# Mutations in a nanobody directed at the MsrB domain of Vibrio cholerae MsrA/MsrB

The starting design was a 122-residue nanobody (VHH) that took up no well-defined position on its target, the MsrB domain of peptide methionine sulfoxide reductase MsrA/MsrB from Vibrio cholerae serotype O1. None of these nanobodies was made or assayed; all structures and effects on binding are computed predictions.

Target sequence: DEQIRAKLTSLQYKVTQRDGTERPFDNEYWDNKEEGIYVDIVSGEPLFSSTDKYDSKTGWPSFTQPLNSSYIVTKDDNSLFYTRTEVRSRFADSHLGHVFNDGPAPTGLRYCMNSAAMRFIPK

Starting nanobody: AVQLQASGGGFVQPGGSLRLSCAASGFTFSYYNMGWFRQAPGKEREFVSAIRWSDGSTYYADSVKGRFTISRDNSKNTVYLQMNSLRAEDTATYYCAAWAEMGSRPDDLFYWGQGTQVTVSS

Co-folded model of the target and the binder:
């Protein structure tokens, strides 16, 4: 934990290690349209591709599917009045965001991610 | 600045009805979940009802199911709570709230209104 804290900004630490959430429309990647991949800010494990990114109009970067599901774990999140599905990275166990069933075809999924949990690597 | 302005409260006899309104400004209303919470004196604030932005799904506390109906009008940036068959235990200050989908905890990314008083008494 001490090594992670020294490596990350306060916001990155709060999001990934303390399950925090960034402000909508005020985060690094919500409107990023560049080609590339998104990796975990802690471990560098690959999470999402720009080809799966879309404008959900929620103010957070949103993806229809992960780059490789083996780097993604999900679990129930009962912190609100209904159950959501939390998304974490497998190896770093970073809080990334949530996945919802209101995404576009064909997957129907919206992986709604915190920018501070990821680092963008341009193509 | 974000503002949530609740209205429509008042005094009503048991079995009566009231319609609460909450006008919102300072954020893109159609992309926020909206809801109602209430707090009676000496009690903790409790969930009453919510409506999701994305598909309009509605949620109700067990104590109000079948009596209360939440709705929203995105063209007027307003959420409503129709309260029917009111009981003495519904007496509380009713607060509207707006929250973005990604909030991890109730106190993260929630915006709260000032509240409107509902008093159910004979």
């Amino acid at each position: 934990d001490e090594q992670i804290r020294a490596k990350l900004t306060s916001l990155q630490y709060k999001v990934t290690q303390r399950d925090g959430t960034e402000r909508p429309f005020d985060n690094e990647y919500w409107d990023n349209k560049e080609e590339g991949i998104y990796v975990d800010i802690v471990s560098g494990e690959p999470l999402f591709s720009s080809t799966d990114k879309y404008d959900s109009k929620t103010g957070w970067p949103s993806f229809t599917q992960p780059l490789n599901s083996s780097y993604i774990v999900t679990k129930d999140d009962n912190s609100l009045f209904y159950t959501r599905t939390e998304v974490r990275s497998r190896f770093a166990d970073s809080h990334l965001g949530h996945v919802f069933n209101d995404g576009p075809a064909p997957t129907g999924l919206r992986y709604c991610m915190n920018s501070a949990a990821m680092r963008f690597i341009p193509k | 600045a974000v503002q949530l302005q609740a209205s429509g409260g008042g005094f009503v006899q048991p079995g009566g009805s009231l319609r609460l309104s909450c006008a919102a400004s300072g954020f893109t209303f159609s992309y926020y979940n909206m809801g109602w919470f209430r707090q009676a004196p000496g009690k903790e604030r409790e969930f009453v009802s919510a409506i999701r932005w994305s598909d309009g799904s509605t949620y109700y506390a067990d104590s109000v199911k079948g009596r209360f109906t939440i709705s929203r009008d995105n063209s007027k940036n307003t959420v409503y709570l129709q309260m029917n068959s009111l009981r003495a235990e519904d007496t509380a200050t009713y607060y509207c709230a707006a929250w973005a989908e990604m909030g991890s905890r109730p106190d993260d990314l929630f915006y709260w209104g000032q509240g409107t008083q509902v008093t159910v008494s004979s």

Residues are numbered sequentially along each chain, without an antibody numbering scheme. Each mutant was built on and compared with the parent, meaning the best design at that point.

## CDR3 and nearby residues of CDR1 and CDR2

The first mutant combined A50I in CDR2 with E101Y in CDR3 and gave a predicted loss. Both side chains grew, and a negative charge was removed. Neither mutant nor parent could be placed reliably on the target, so contacts could not explain the result. The parent was kept.

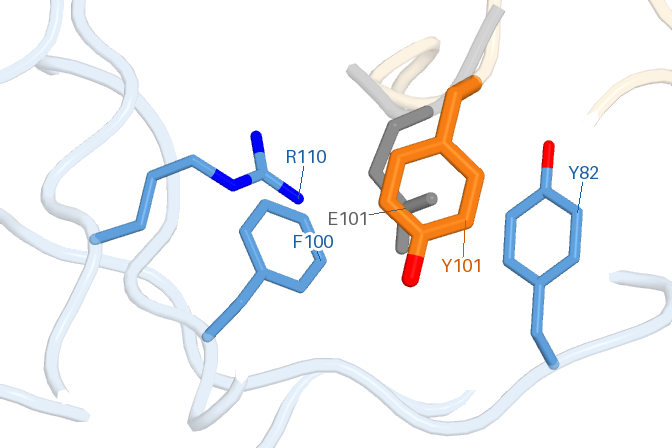
E101Y near target Tyr82, Phe100 and Arg110, with the old side chain in gray, the new one in orange and target residues in blue. Only one of the repeated predictions is pictured each time, with dashes for its possible hydrogen bonds; some don't hold up in repeat predictions, and the text doesn't count them.

A100W, in CDR3, left predicted binding essentially unchanged. The new indole lay against target Pro24 and Trp60, whereas the parent's alanine had no dependable placement. Such ring packing is chemically reasonable, but it brought no clear benefit, and the mutation was not adopted.

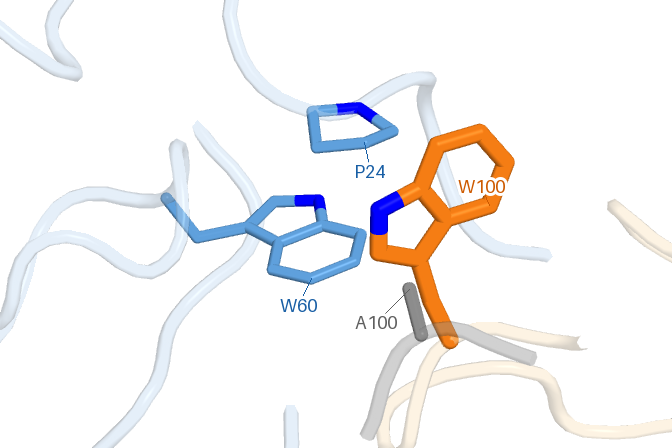
A100W beside target Pro24 and Trp60.

The CDR3 pair G103V and P106Y produced a large predicted gain. The nanobody now had a defined position, in which Val103 rested against target Thr21 and made a backbone hydrogen bond to target Arg84. Tyr106 lay on target Leu80 and hydrogen-bonded to the backbone of target Phe81. Replacing glycine restricts a loop's flexibility, while removing proline opens other conformations, so the pair may have helped CDR3 adopt a shape that fitted this surface. Neither mutation was examined alone, and both passed into the new parent.

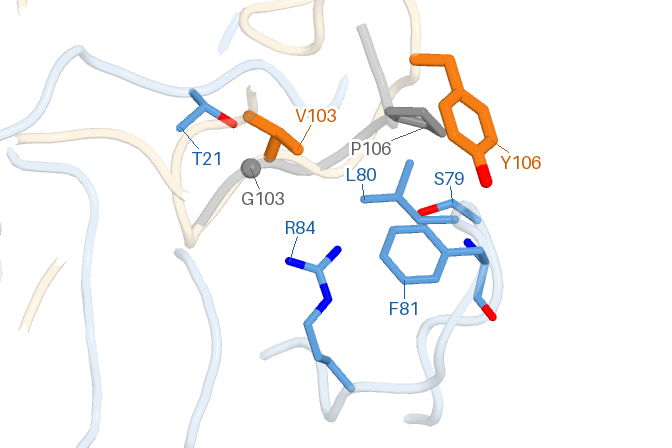
G103V and P106Y with target Thr21, Ser79, Leu80, Phe81 and Arg84.

With F110W, also in CDR3, the prediction hardly moved. Tryptophan covered target Leu80 and Phe81, as phenylalanine had. Nanobody Ser104 exchanged a hydrogen bond to target Asp77 for contact with target Asp19, and nanobody Trp99 lost its hydrogen bond to target Tyr82. The smaller ring appeared sufficient for this hydrophobic patch, and Phe110 stayed.

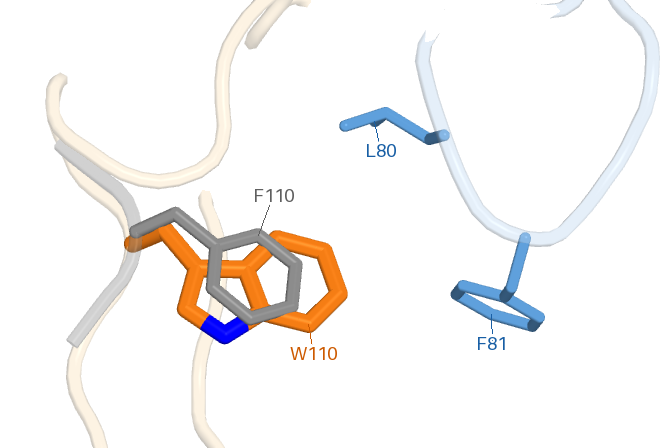
F110W next to target Leu80 and Phe81.

Introducing E101Q and L109S together in CDR3 caused a large predicted loss. In the parent, Glu101 lay against target Trp60, formed a salt bridge with target Arg110 and bonded through its backbone to target Arg84. Leu109 covered target Thr21 and Arg23. The mutant no longer had a reliable position on the target. Glutamine lacks the charge for a salt bridge and serine offers little nonpolar surface, so either mutation, or both, could have been responsible. Both were discarded.

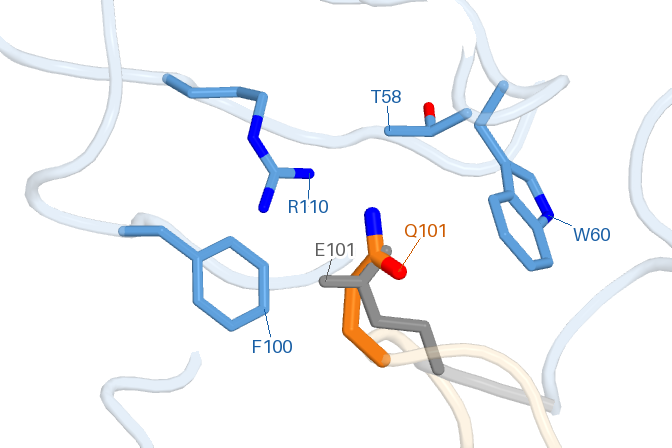
E101Q among target Thr58, Trp60, Phe100 and Arg110.

The mutant carrying N33T in CDR1 and S104T in CDR3 showed a predicted loss. Asn33 had made no consistent contact, and Thr33 only grazed target Tyr82. Thr104 kept the backbone hydrogen bond to target Ser79, but leaned on target Asp19 in place of serine's hydrogen bond to target Asp77. CDR1 gained contacts with target Lys57, Thr58 and Trp60. Meanwhile, nanobody Trp53 and Arg105 lost their packing on target Thr58 and Asp19, respectively, and nanobody Tyr106 lost its hydrogen bond to target Phe81. The branched threonines may have nudged the loops out of register, although their effects could not be separated. The parent was retained.

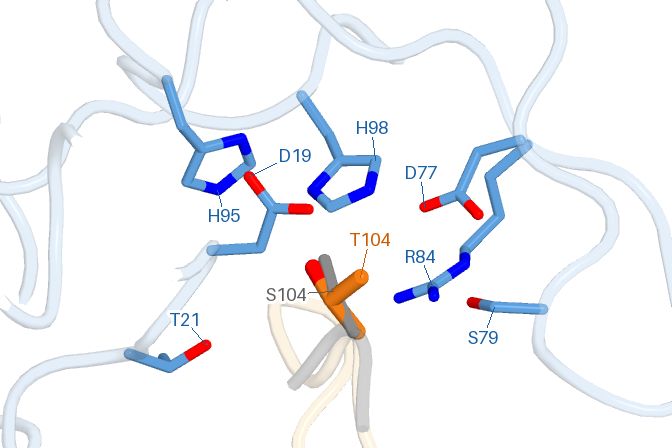
S104T surrounded by target residues including Asp19, Asp77 and Ser79.

## CDR2 and the base of CDR3

S54I, in CDR2, yielded a predicted gain. Serine had no persistent partner, while isoleucine brushed target Ser56 and Thr58. Added nonpolar surface beside this target loop may have helped, although such light contact explains the gain only in part. This mutant became the parent.

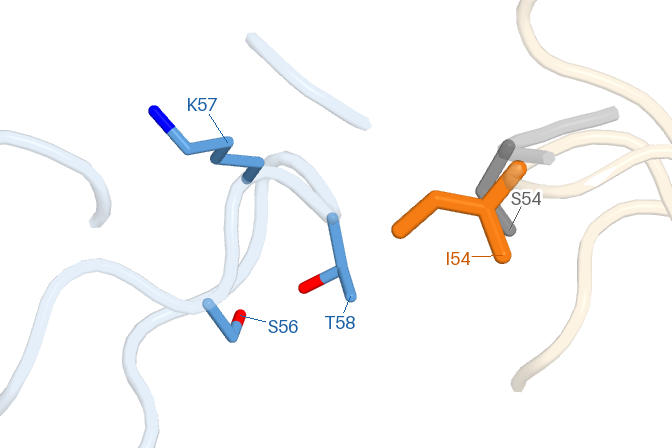
S54I alongside target Ser56, Lys57 and Thr58.

At the adjacent position, W53Y brought a predicted gain and was carried forward. Tyrosine preserved the packing against target Thr58 and added a hydrogen bond to that residue's backbone. Elsewhere, nanobody Trp99 and Ser104 lost hydrogen bonds to target Tyr82 and Asp77, respectively, and nanobody Val103 drew away from target Thr21. Either the new bond or an easier fit for the smaller ring could have outweighed those losses; this mutant alone could not distinguish them.

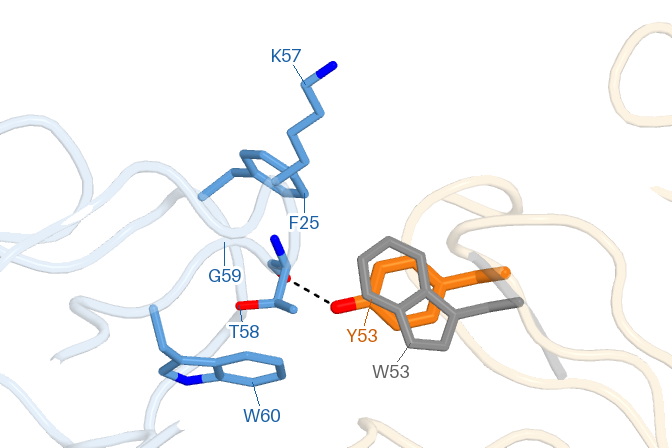
W53Y with target Phe25 and the loop from Lys57 to Trp60.

W99M, at the base of CDR3, resulted in a predicted loss. Methionine still touched target Phe81, but the surroundings rearranged. Nanobody Asn33 and Ala50 came into contact with that ring, and framework Phe37 moved from it to target Leu80. Nanobody Glu101 also lost its backbone hydrogen bond to target Arg84, and nanobody Met102 lost contact with target Asn114. The rigid indole may have braced CDR3 better than a flexible methionine could. Trp99 was kept.

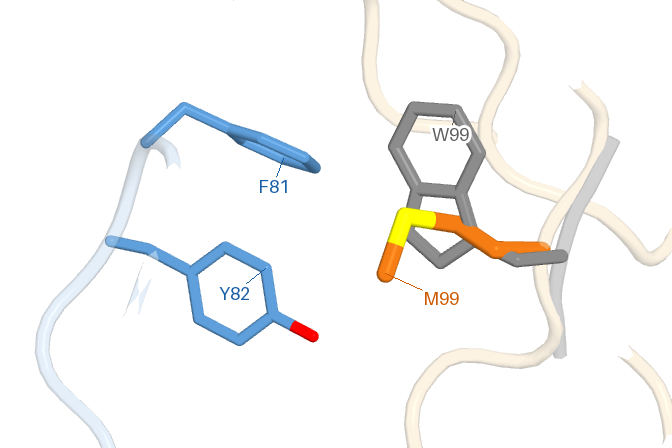
W99M close to target Phe81 and Tyr82.

The CDR2 mutation R52K was neutral in the prediction. Arginine had formed a salt bridge with target Asp102 while sitting near the like charge of target Arg110, and lysine made no lasting contact. Losing an attraction and a repulsion together may have roughly cancelled out. In CDR3, Ser104 gained contact with target Asp19 and Met102 lost contact with target Asn114. Arg52 remained.

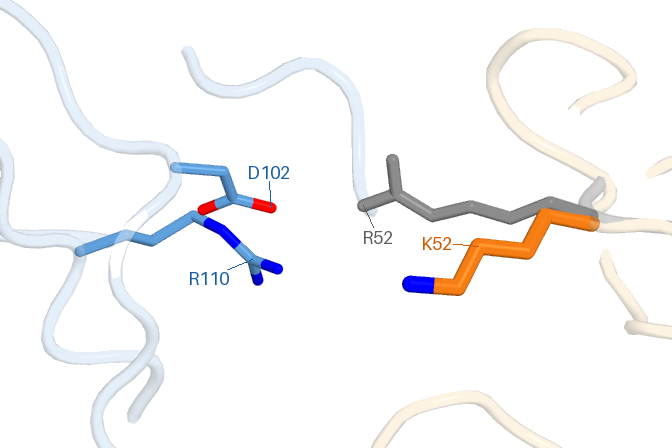
R52K near target Asp102 and Arg110.

## Contacts across the three CDRs

Pairing I54F in CDR2 with D108Q in CDR3 made no appreciable difference to predicted binding. Ile54, which in this parent rested on target Lys57 and Thr58, gave way to a ring against target Thr58 and Arg110. Gln108 gave up aspartate's salt bridge to target Lys14, kept the hydrogen bond to the backbone of target Thr21, and packed against target Gly20 and Thr21. Among other shifts, nanobody Ser104 gained a hydrogen bond to target Asp19, nanobody Asp55 approached the like-charged target Asp102, and nanobody Glu101 lost its bond to target Arg84. Favorable and unfavorable changes may have balanced, and neither mutation was adopted.

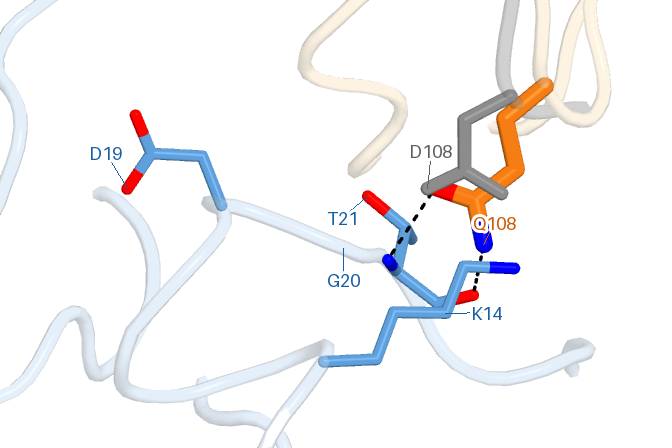
D108Q with target Lys14, Asp19, Gly20 and Thr21.

In CDR1, Y31L led to a predicted loss. Tyrosine had lain against target Phe25, and leucine touched both that ring and target Pro24. Nanobody Trp99 regained its hydrogen bond to target Tyr82, but nanobody Met102 and Arg105 lost packing on target Asn114 and Asp19, respectively. A flat aromatic ring may suit Phe25 better than a branched aliphatic group, although the contacts did not settle the cause. Tyr31 was retained.

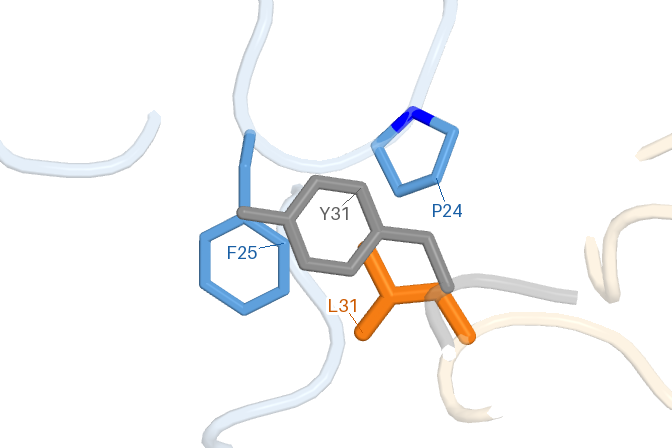
Y31L beside target Pro24 and Phe25.

Y53L, in CDR2, gave neither a predicted gain nor a loss. Leucine only skimmed target Lys57 and Thr58 and could not make tyrosine's hydrogen bond. Nanobody Ile54 picked up contact with target Arg110, while nanobody Arg105 lost contact with target Asp19. The hydrogen bond therefore seemed dispensable, suggesting that the earlier gain at this position owed something to removing tryptophan's bulk. The parent kept Tyr53.

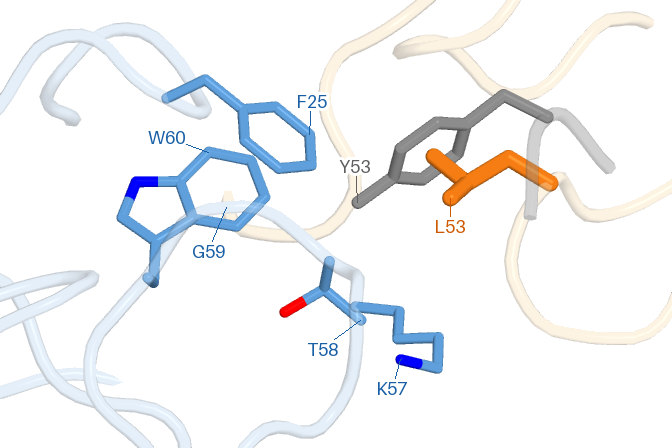
Y53L with target Phe25 and the loop from Lys57 to Trp60.

Y31H in CDR1 together with E101P in CDR3 gave a large predicted loss. The nanobody shifted on the target, and His31 packed and hydrogen-bonded at target Lys57, where Tyr31 had contacted target Phe25. Pro101 kept the backbone bond to target Arg84 and touched target Phe100, but lacked glutamate's contact with target Trp60 and salt bridge to target Arg110. Nanobody Arg52 parted from target Asp102 and Arg110, which instead hydrogen-bonded to nanobody Tyr53 as its bond to target Thr58 broke. Loss of the glutamate was a plausible cause, but histidine could also have contributed. Both mutations were discarded.

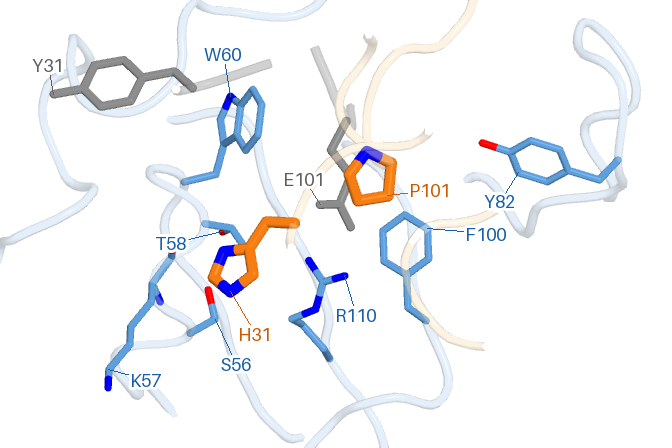
E101P and Y31H among target residues including Lys57, Trp60, Phe100 and Arg110.

## The interface as a whole

The best design carried W53Y, S54I, G103V and P106Y. It showed a large predicted gain over the starting nanobody, and its interface was modelled with confidence.

Final nanobody: AVQLQASGGGFVQPGGSLRLSCAASGFTFSYYNMGWFRQAPGKEREFVSAIRYIDGSTYYADSVKGRFTISRDNSKNTVYLQMNSLRAEDTATYYCAAWAEMVSRYDDLFYWGQGTQVTVSS

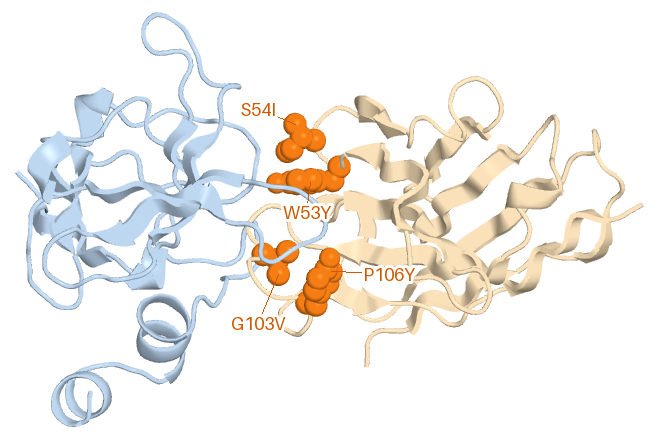
The whole final complex, with the target in pale blue, the nanobody in pale orange and side chains that differ from the start as orange spheres.

The predictions favored an interface carried mainly by CDR3, with Val103 and Tyr106 together and backbone hydrogen bonds to target Thr21, Ser79 and Arg84. Nanobody Met102, which was never varied, nestled among target Trp60, Gly97, Cys112, Met113 and Asn114. Aromatic side chains at nanobody positions 37, 47, 99, 106 and 110 gathered around target Leu80 and Phe81. An acidic residue at 101, facing target Arg110, also appeared to be favored: every mutant that replaced it showed a predicted loss, although each carried a second mutation.

Outside CDR3, the predictions favored tyrosine at nanobody position 31 against target Phe25, tyrosine or leucine over tryptophan at 53, and a hydrophobic residue at 54 beside target Thr58. The salt bridges from nanobody positions 52 and 108 seemed replaceable, and tryptophan at 100 or 110 offered no clear benefit where tried. The predictions argued against Met99 and Leu31 individually, and against the pairs A50I/E101Y, N33T/S104T and, most strongly, E101Q/L109S and Y31H/E101P.